# Fitting a minibinder to an archaeal exosome subunit

How does a small helical protein grip a surface where charged groups, polar side chains and exposed backbone lie among small nonpolar patches? Water already suits the polar groups, so a binder must compensate for the water it displaces. This site on an archaeal exosome subunit poses that problem.

The target sequence is: MQATFHWLRIETFIYATEKEDLVRETFANLVGTDEFDTEVSEGEHGNRMLILQRMATKQKDMNLVFSNLGKDLLEQLVDDVDNRIDDDCVFYTRLDKQKAVCGEYAVAHHGDVISITGKVASNPAKKEVAVKNFTAFIDSLLSPQTRQ

The 71-residue starting binder is: DLVEEYLYRYEKAGDDAEYLARLHLEPEEWPEFRRIMKIPDKKERYKEFKKFFKRAAKREKKERKAKKKKR

The two are predicted to dock like this:
Amino acid sequence: MQATFHWLRIETFIYATEKEDLVRETFANLVGTDEFDTEVSEGEHGNRMLILQRMATKQKDMNLVFSNLGKDLLEQLVDDVDNRIDDDCVFYTRLDKQKAVCGEYAVAHHGDVISITGKVASNPAKKEVAVKNFTAFIDSLLSPQTRQ
Amino acid sequence: DLVEEYLYRYEKAGDDAEYLARLHLEPEEWPEFRRIMKIPDKKERYKEFKKFFKRAAKREKKERKAKKKKR
């Protein structure tokens, strides 16, 4: 069967005043690899900024990202899933980047974030199916491994 | 402008200003940052931050020049 997402995109910015190595390390810890894209851009104040992006298309990479978030946050995402998946079956959430630098993953409002976005694979392609599939995926990560 | 970037990021940090220090400043700069944070008068605090962030901006610019020379 298809992976949980057709694509999963994780993205954050490095602003000109930020310690680049610290943000890169934080991002690598979340996505599970230092093999991610860096794009150079220009920020609102005319300063250079960087865009870090990881595109995950394999199930093992998707498992790793969500497993890194931890039990409490995964449960929060499922509890709020109807607000986090749109009618195009796109899941999204934003994490607090400042807390992530300190090793804490928490949902953020606007501002300085790490974005996680993914097109949930569903057949048929309907929101209610995507919600079910995402919930099953998260539930599988929360359950102890069984060899029975 | 780096000074404006530092000021903007400081304002966005709000109550979590210690996180800003870890992400934006060198450890040698943390004691002075914390001292300025404790200034009760808002106008005086902002004036001190502006001077402080000018120094941080100069440090950052010097570091970028040094990195370019080590190609």

Binder helix 1 runs past target Tyr15, Ala16, Thr17, His45 and Asn47. Helix 2 meets target residues 17 to 19, Leu22, Gln98 and Cys102, while helix 4 reaches target Ala16.

All structures and binding effects here are inferred by computation, not measured. Each variant is built from and compared with the reference, the best design up to that point. Residues belong to the binder unless identified as the target's.

## Helix 1 and its neighbouring helices

What happens with R9I/Y19F, in helices 1 and 2? Predicted binding is much weaker. In the reference, Arg9 lies against target Tyr15, and Tyr19 against target Gln98 and Cys102. The variant gives up a charge and a hydroxyl, but it cannot be placed reliably on the target, and neither loss can be singled out.

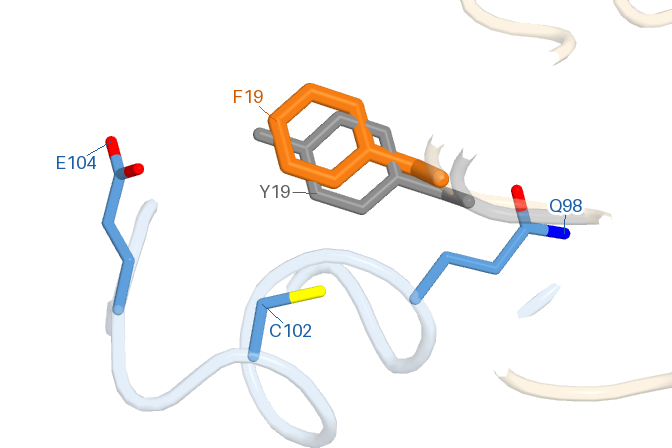
Y19F near target Gln98, Cys102 and Glu104, with the old side chain gray, the new one orange and target residues blue. The close-ups each come from a single predicted structure, whose polar contacts are dashed; the discussion ignores those that don't recur across predictions.

How does R9G/R64W fare? It is predicted to bind far worse. Glycine removes the side chain that meets target Tyr15 and tends to loosen helices, while tryptophan replaces a helix 4 arginine that hydrogen-bonds to the backbone of target Ala16. Either could matter, and no dependable pose emerges.

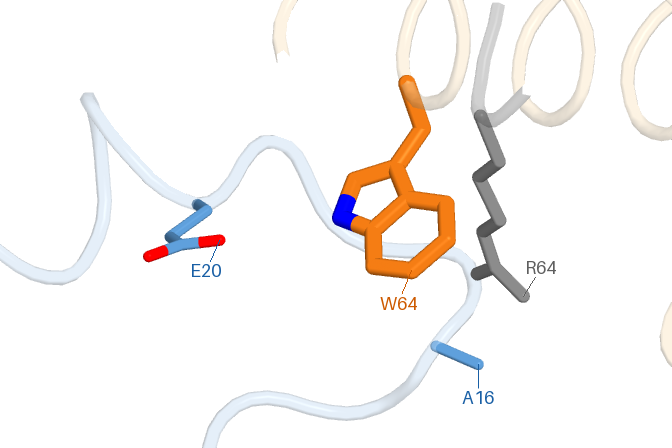
R64W beside target Ala16 and Glu20.

## Helix 2 and the residues leading into it

What does R22K do in helix 2? Predicted binding is stronger, and this variant becomes the reference. Arg22 touches target Cys102, whereas Lys22 also reaches target Leu22 and Val101. Its slimmer chain probably fits this nonpolar patch better while keeping the charge. Elsewhere, Arg9 gains a hydrogen bond to target Tyr15 and a salt bridge with target Asp112.

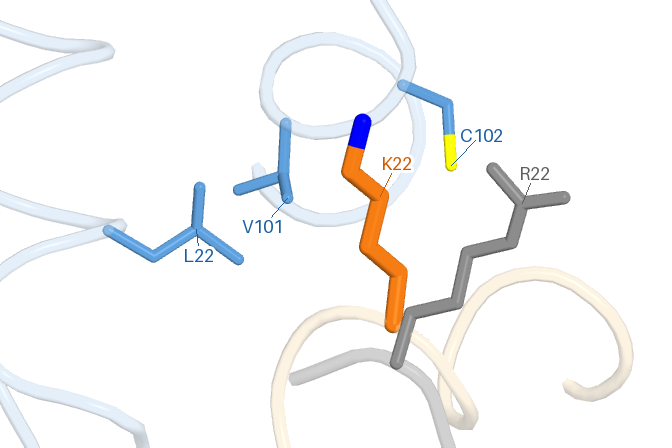
R22K with target Leu22, Val101 and Cys102.

And K12R/L23A? The pair is predicted to bind better, and both substitutions are carried forward. Ala23 keeps the backbone hydrogen bond to target Lys19 and the contact with target Val101, shedding leucine's contacts with target Glu18, Leu22 and Val23. In helix 1, Arg12 only grazes target Gly111, where lysine made a backbone hydrogen bond, and positions 9 and 12 both lose salt bridges to target Asp112. These losses do not explain the gain, though alanine may let helix 2 settle more comfortably.

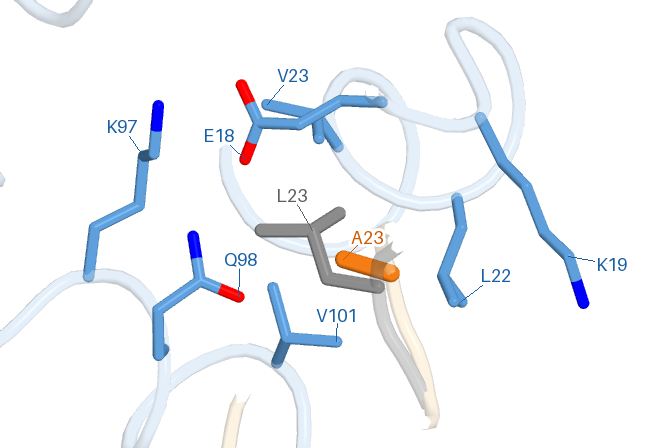
L23A among target Glu18, Lys19, Leu22, Val23 and Val101.

What follows from K22Y? Predicted binding becomes much weaker. Tyrosine retains the backbone bond to target Lys19 and the contacts with target Val101 and Cys102, but no longer meets target Leu22. Glu26 also loses its salt bridge to target Lys19. A rigid ring seems less able than a flexible chain to follow this patch.

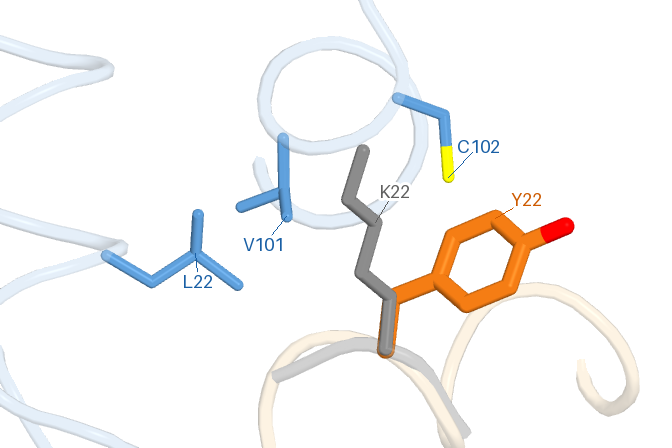
K22Y beside target Leu22, Val101 and Cys102.

How does the loop before helix 2 respond to D16Y? The variant is predicted to bind much worse. Asp16 forms a salt bridge with target Lys99, and tyrosine keeps only an uncharged contact there. The ion pair apparently outweighs any repulsion between Asp16 and nearby target Asp96.

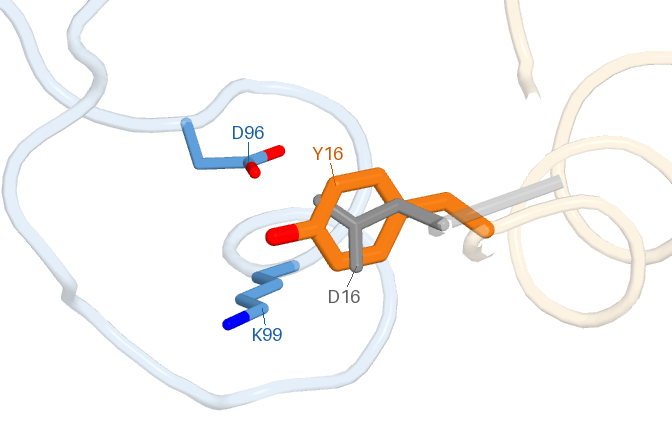
D16Y with target Asp96 and Lys99.

What about A23T, in helix 2? Predicted binding is far weaker. Threonine keeps alanine's contacts and adds a hydrogen bond to target Gln98, yet neighbouring Lys22 loses touch with target Val101. A branched side chain, also less suited to a helix, may disturb the fit by more than the new bond repays.

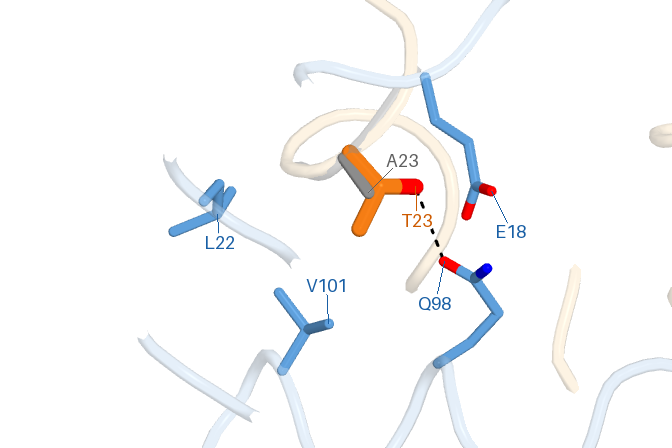
A23T among target Glu18, Leu22, Gln98 and Val101.

One residue along, what is the effect of H24Y? This design is predicted to bind much worse. His24 hydrogen-bonds to target Thr17. Tyrosine abandons that partner, bonding to target Gln98 and spreading over target Glu18, Lys19 and Val23. The salt bridge from Asp16 to target Lys99 disappears, as do Tyr19's contact with target Cys102 and hydrogen bond to target Glu104, suggesting that the larger ring shifts helix 2.

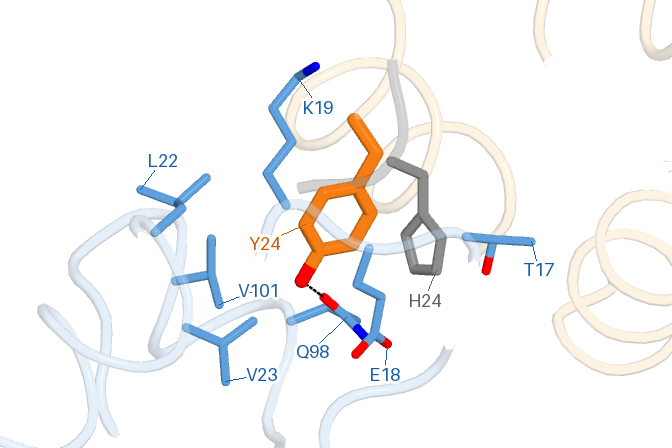
H24Y with target Thr17, Glu18, Lys19, Val23 and Gln98.

## Around target Ala16, Thr17 and Gln98

What comes of E5N in helix 1? Predicted binding is much weaker. Glu5 rests against target Thr17 and hydrogen-bonds to target Asn47. Shorter, uncharged asparagine may be unable to do both, although the modelled complex is too uncertain to show this.

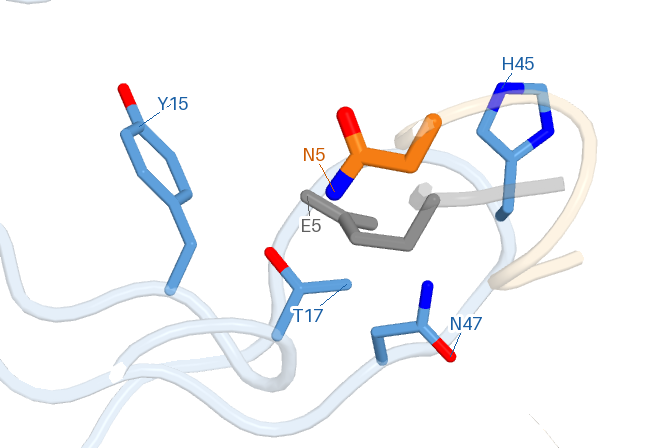
E5N near target Tyr15, Thr17, His45 and Asn47.

How does L20M in helix 2 compare? It is predicted to bind far worse. Leu20 leans on target Gln98, whereas the more flexible methionine finds no consistent partner. The links from Asp16 to target Lys99 and from Tyr19 to target Glu104, a salt bridge and a hydrogen bond, also go, so leucine may steady this whole stretch.

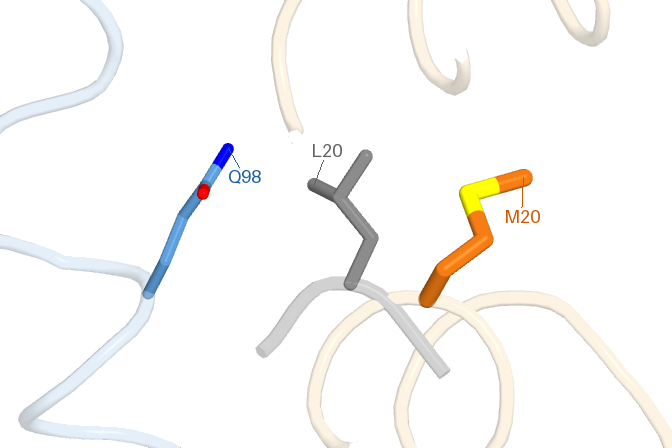
L20M beside target Gln98.

What does L2S do at the start of helix 1? It makes predicted binding much weaker. Leu2 covers the methyl group of target Ala16, a nonpolar contact that small, polar serine is unlikely to replace. The variant has no well-defined position on the target.

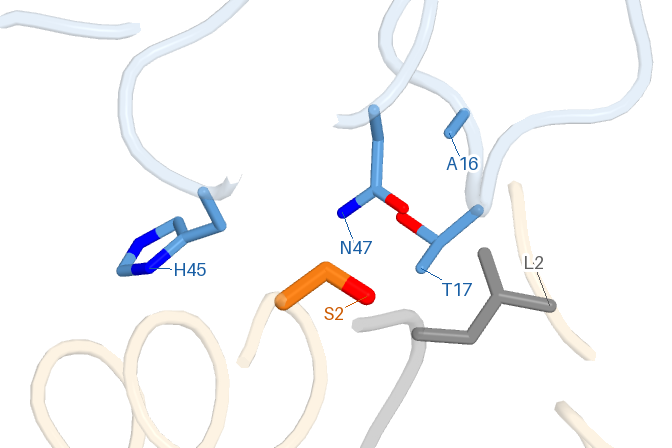
L2S, laid onto the reference pose, with target Ala16, Thr17, His45 and Asn47.

And E60I, in helix 4? The variant is predicted to bind better and takes over as the reference. Glu60 scarcely reaches target Ala16, while Ile60 sits against target Thr17, on which His24 now stops packing. Isoleucine plausibly covers the threonine's methyl group without the cost of drawing a charge out of water.

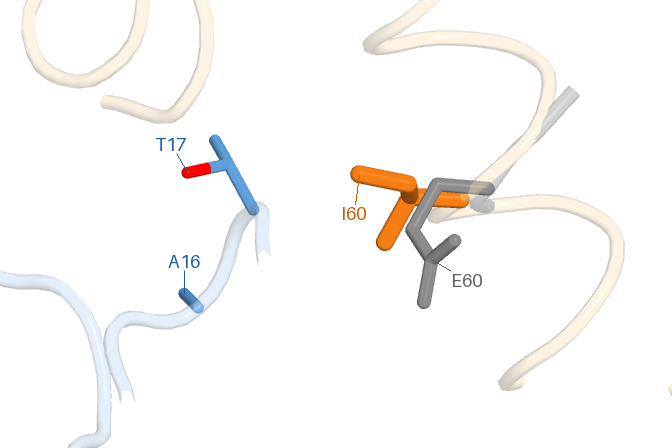
E60I next to target Ala16 and Thr17.

## Across the faces of helices 1, 2 and 4

Where does Y8A/K22R leave the design? Predicted binding is about the same, and the reference stays. Ala8 still touches target His45, and Arg22 reproduces lysine's contacts with target Lys19, Leu22, Val101 and Cys102. Arginine thus covers more of the patch than it does in the starting design. Both substitutions may be tolerated here, or their effects may cancel.

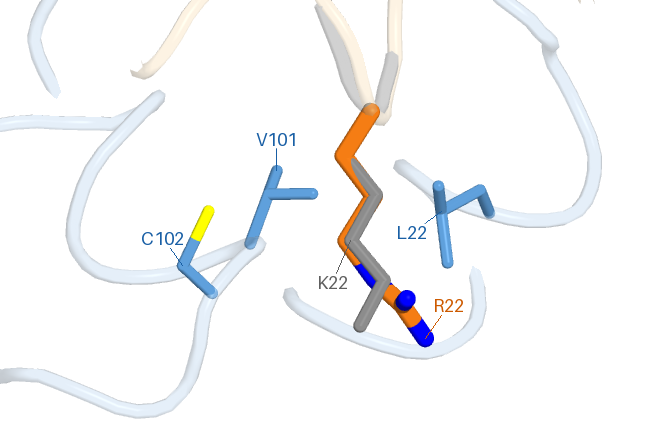
K22R with target Leu22, Val101 and Cys102.

What results from R12K/A23R? The pair is predicted to bind much worse. Arg23 gains salt bridges with target Glu18 and Asp112 and a hydrogen bond to target Gln98, but approaches the like charge of target Lys97. Lys12 loses arginine's contact with target His110, and Arg9 loses its hydrogen bond to target Tyr15. Crowding and repulsion at position 23 are plausible costs, though position 12 may contribute.

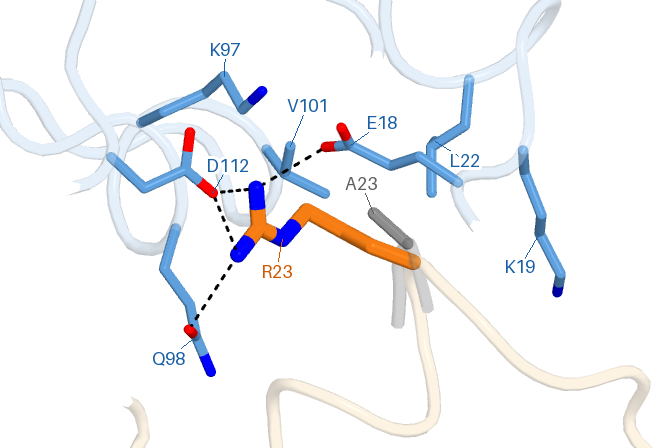
A23R among target Glu18, Lys97, Gln98, Val101 and Asp112.

How about L2A/A23V? Predicted binding is far weaker, with no trustworthy pose. Alanine shortens the side chain covering target Ala16, and valine puts a threonine-like branch beside target Val101. Given L2S and A23T, either substitution could be responsible.

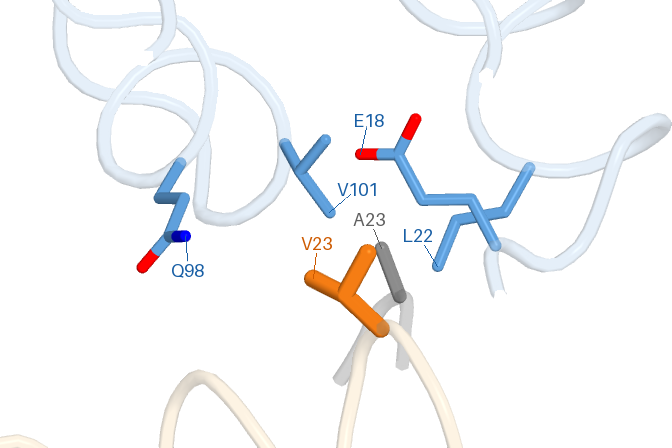
A23V near target Glu18, Leu22, Gln98 and Val101.

What changes with Y6F/A23L? The design is predicted to bind worse. Phe6 stays against target Thr17, Leu23 regains target Glu18 and Leu22, and Arg9 again pairs with target Asp112. However, Asp16 stops packing against target Lys99, and Leu20 leaves target Gln98. This fits a preference for alanine at position 23, although the lost hydroxyl at position 6 is not tested alone.

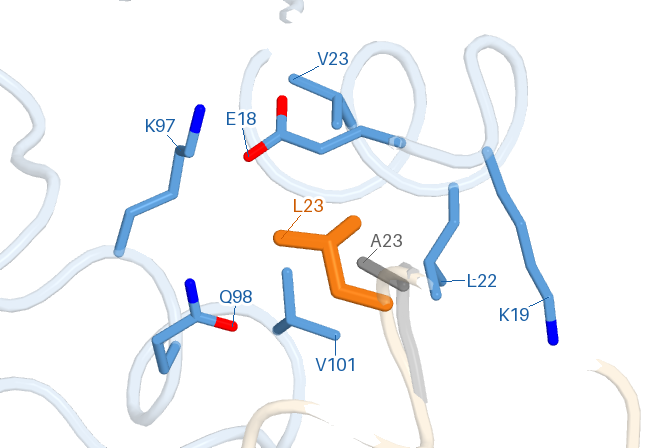
A23L with target Glu18, Lys19, Leu22, Gln98 and Val101.

How does I60H perform in helix 4? Its predicted binding is weaker. Histidine keeps the contact with target Thr17 and adds a hydrogen bond to that residue's backbone, so the contacts alone do not explain the decline. As with glutamate, a polar group may be costly to bury here.

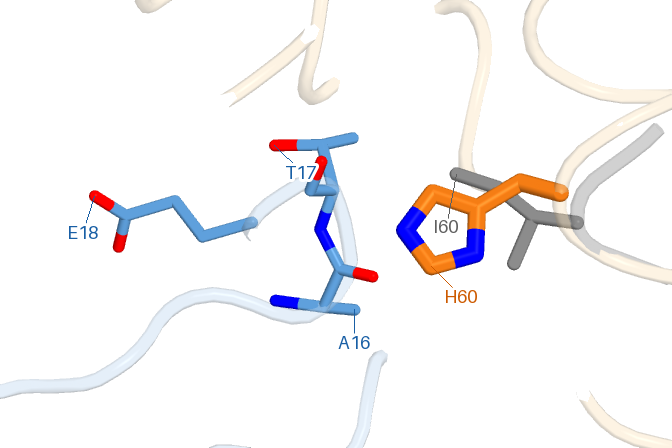
I60H beside target Ala16, Thr17 and Glu18.

What is the effect of L2E/D16E? The variant is predicted to bind much worse and cannot be positioned with confidence. Glu2 puts a charge where leucine covers target Ala16. Glu16 keeps the charge that pairs with target Lys99, but its extra length could alter that pairing or the approach to target Asp96. The two effects cannot be separated.

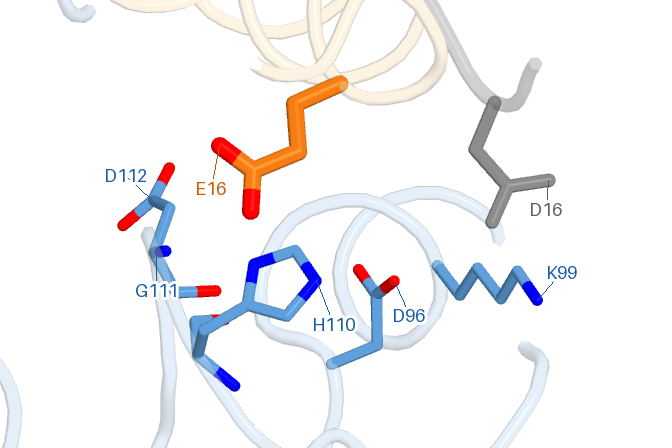
D16E, laid onto the reference pose, with target Asp96, Lys99, His110, Gly111 and Asp112.

## The whole interface

The best design overall carries K12R/R22K/L23A/E60I. It is predicted to bind far better than the starting design, and its interface is modelled with confidence.

Its sequence is: DLVEEYLYRYERAGDDAEYLAKAHLEPEEWPEFRRIMKIPDKKERYKEFKKFFKRAAKRIKKERKAKKKKR

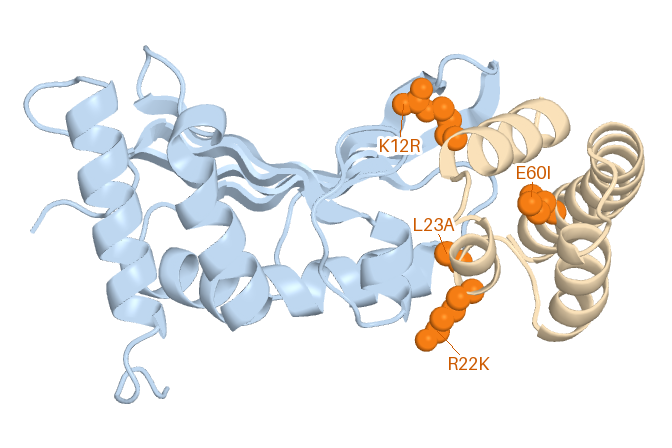
The final complex, with the target pale blue, the binder pale orange and the side chains that differ from the start as orange spheres.

So what does this target want from a binder? Around target Ala16 and Thr17, the predictions favor nonpolar cover from Leu2 and Ile60, with Glu5 hydrogen-bonding to target Asn47 and His24 to target Thr17. Near target Gln98 and Lys99, they favor Leu20 and the negative charge of Asp16. Over target Leu22, Val101 and Cys102, they favor a long, flexible, basic residue at position 22 beside a small alanine at 23, with the backbone of both bonded to target Lys19. Arg9, Arg12, Tyr19 and Arg64 add further contacts, though none is tested alone.

The predictions argue against polar residues at positions 2 and 60, a shorter neutral one at 5, methionine at 20, tyrosine at 16, 22 or 24, and branching or bulk at 23. They also favor preserving the fit of neighbouring residues over adding a polar bond, since several variants gain a hydrogen bond or salt bridge, lose contacts elsewhere and are predicted to bind worse.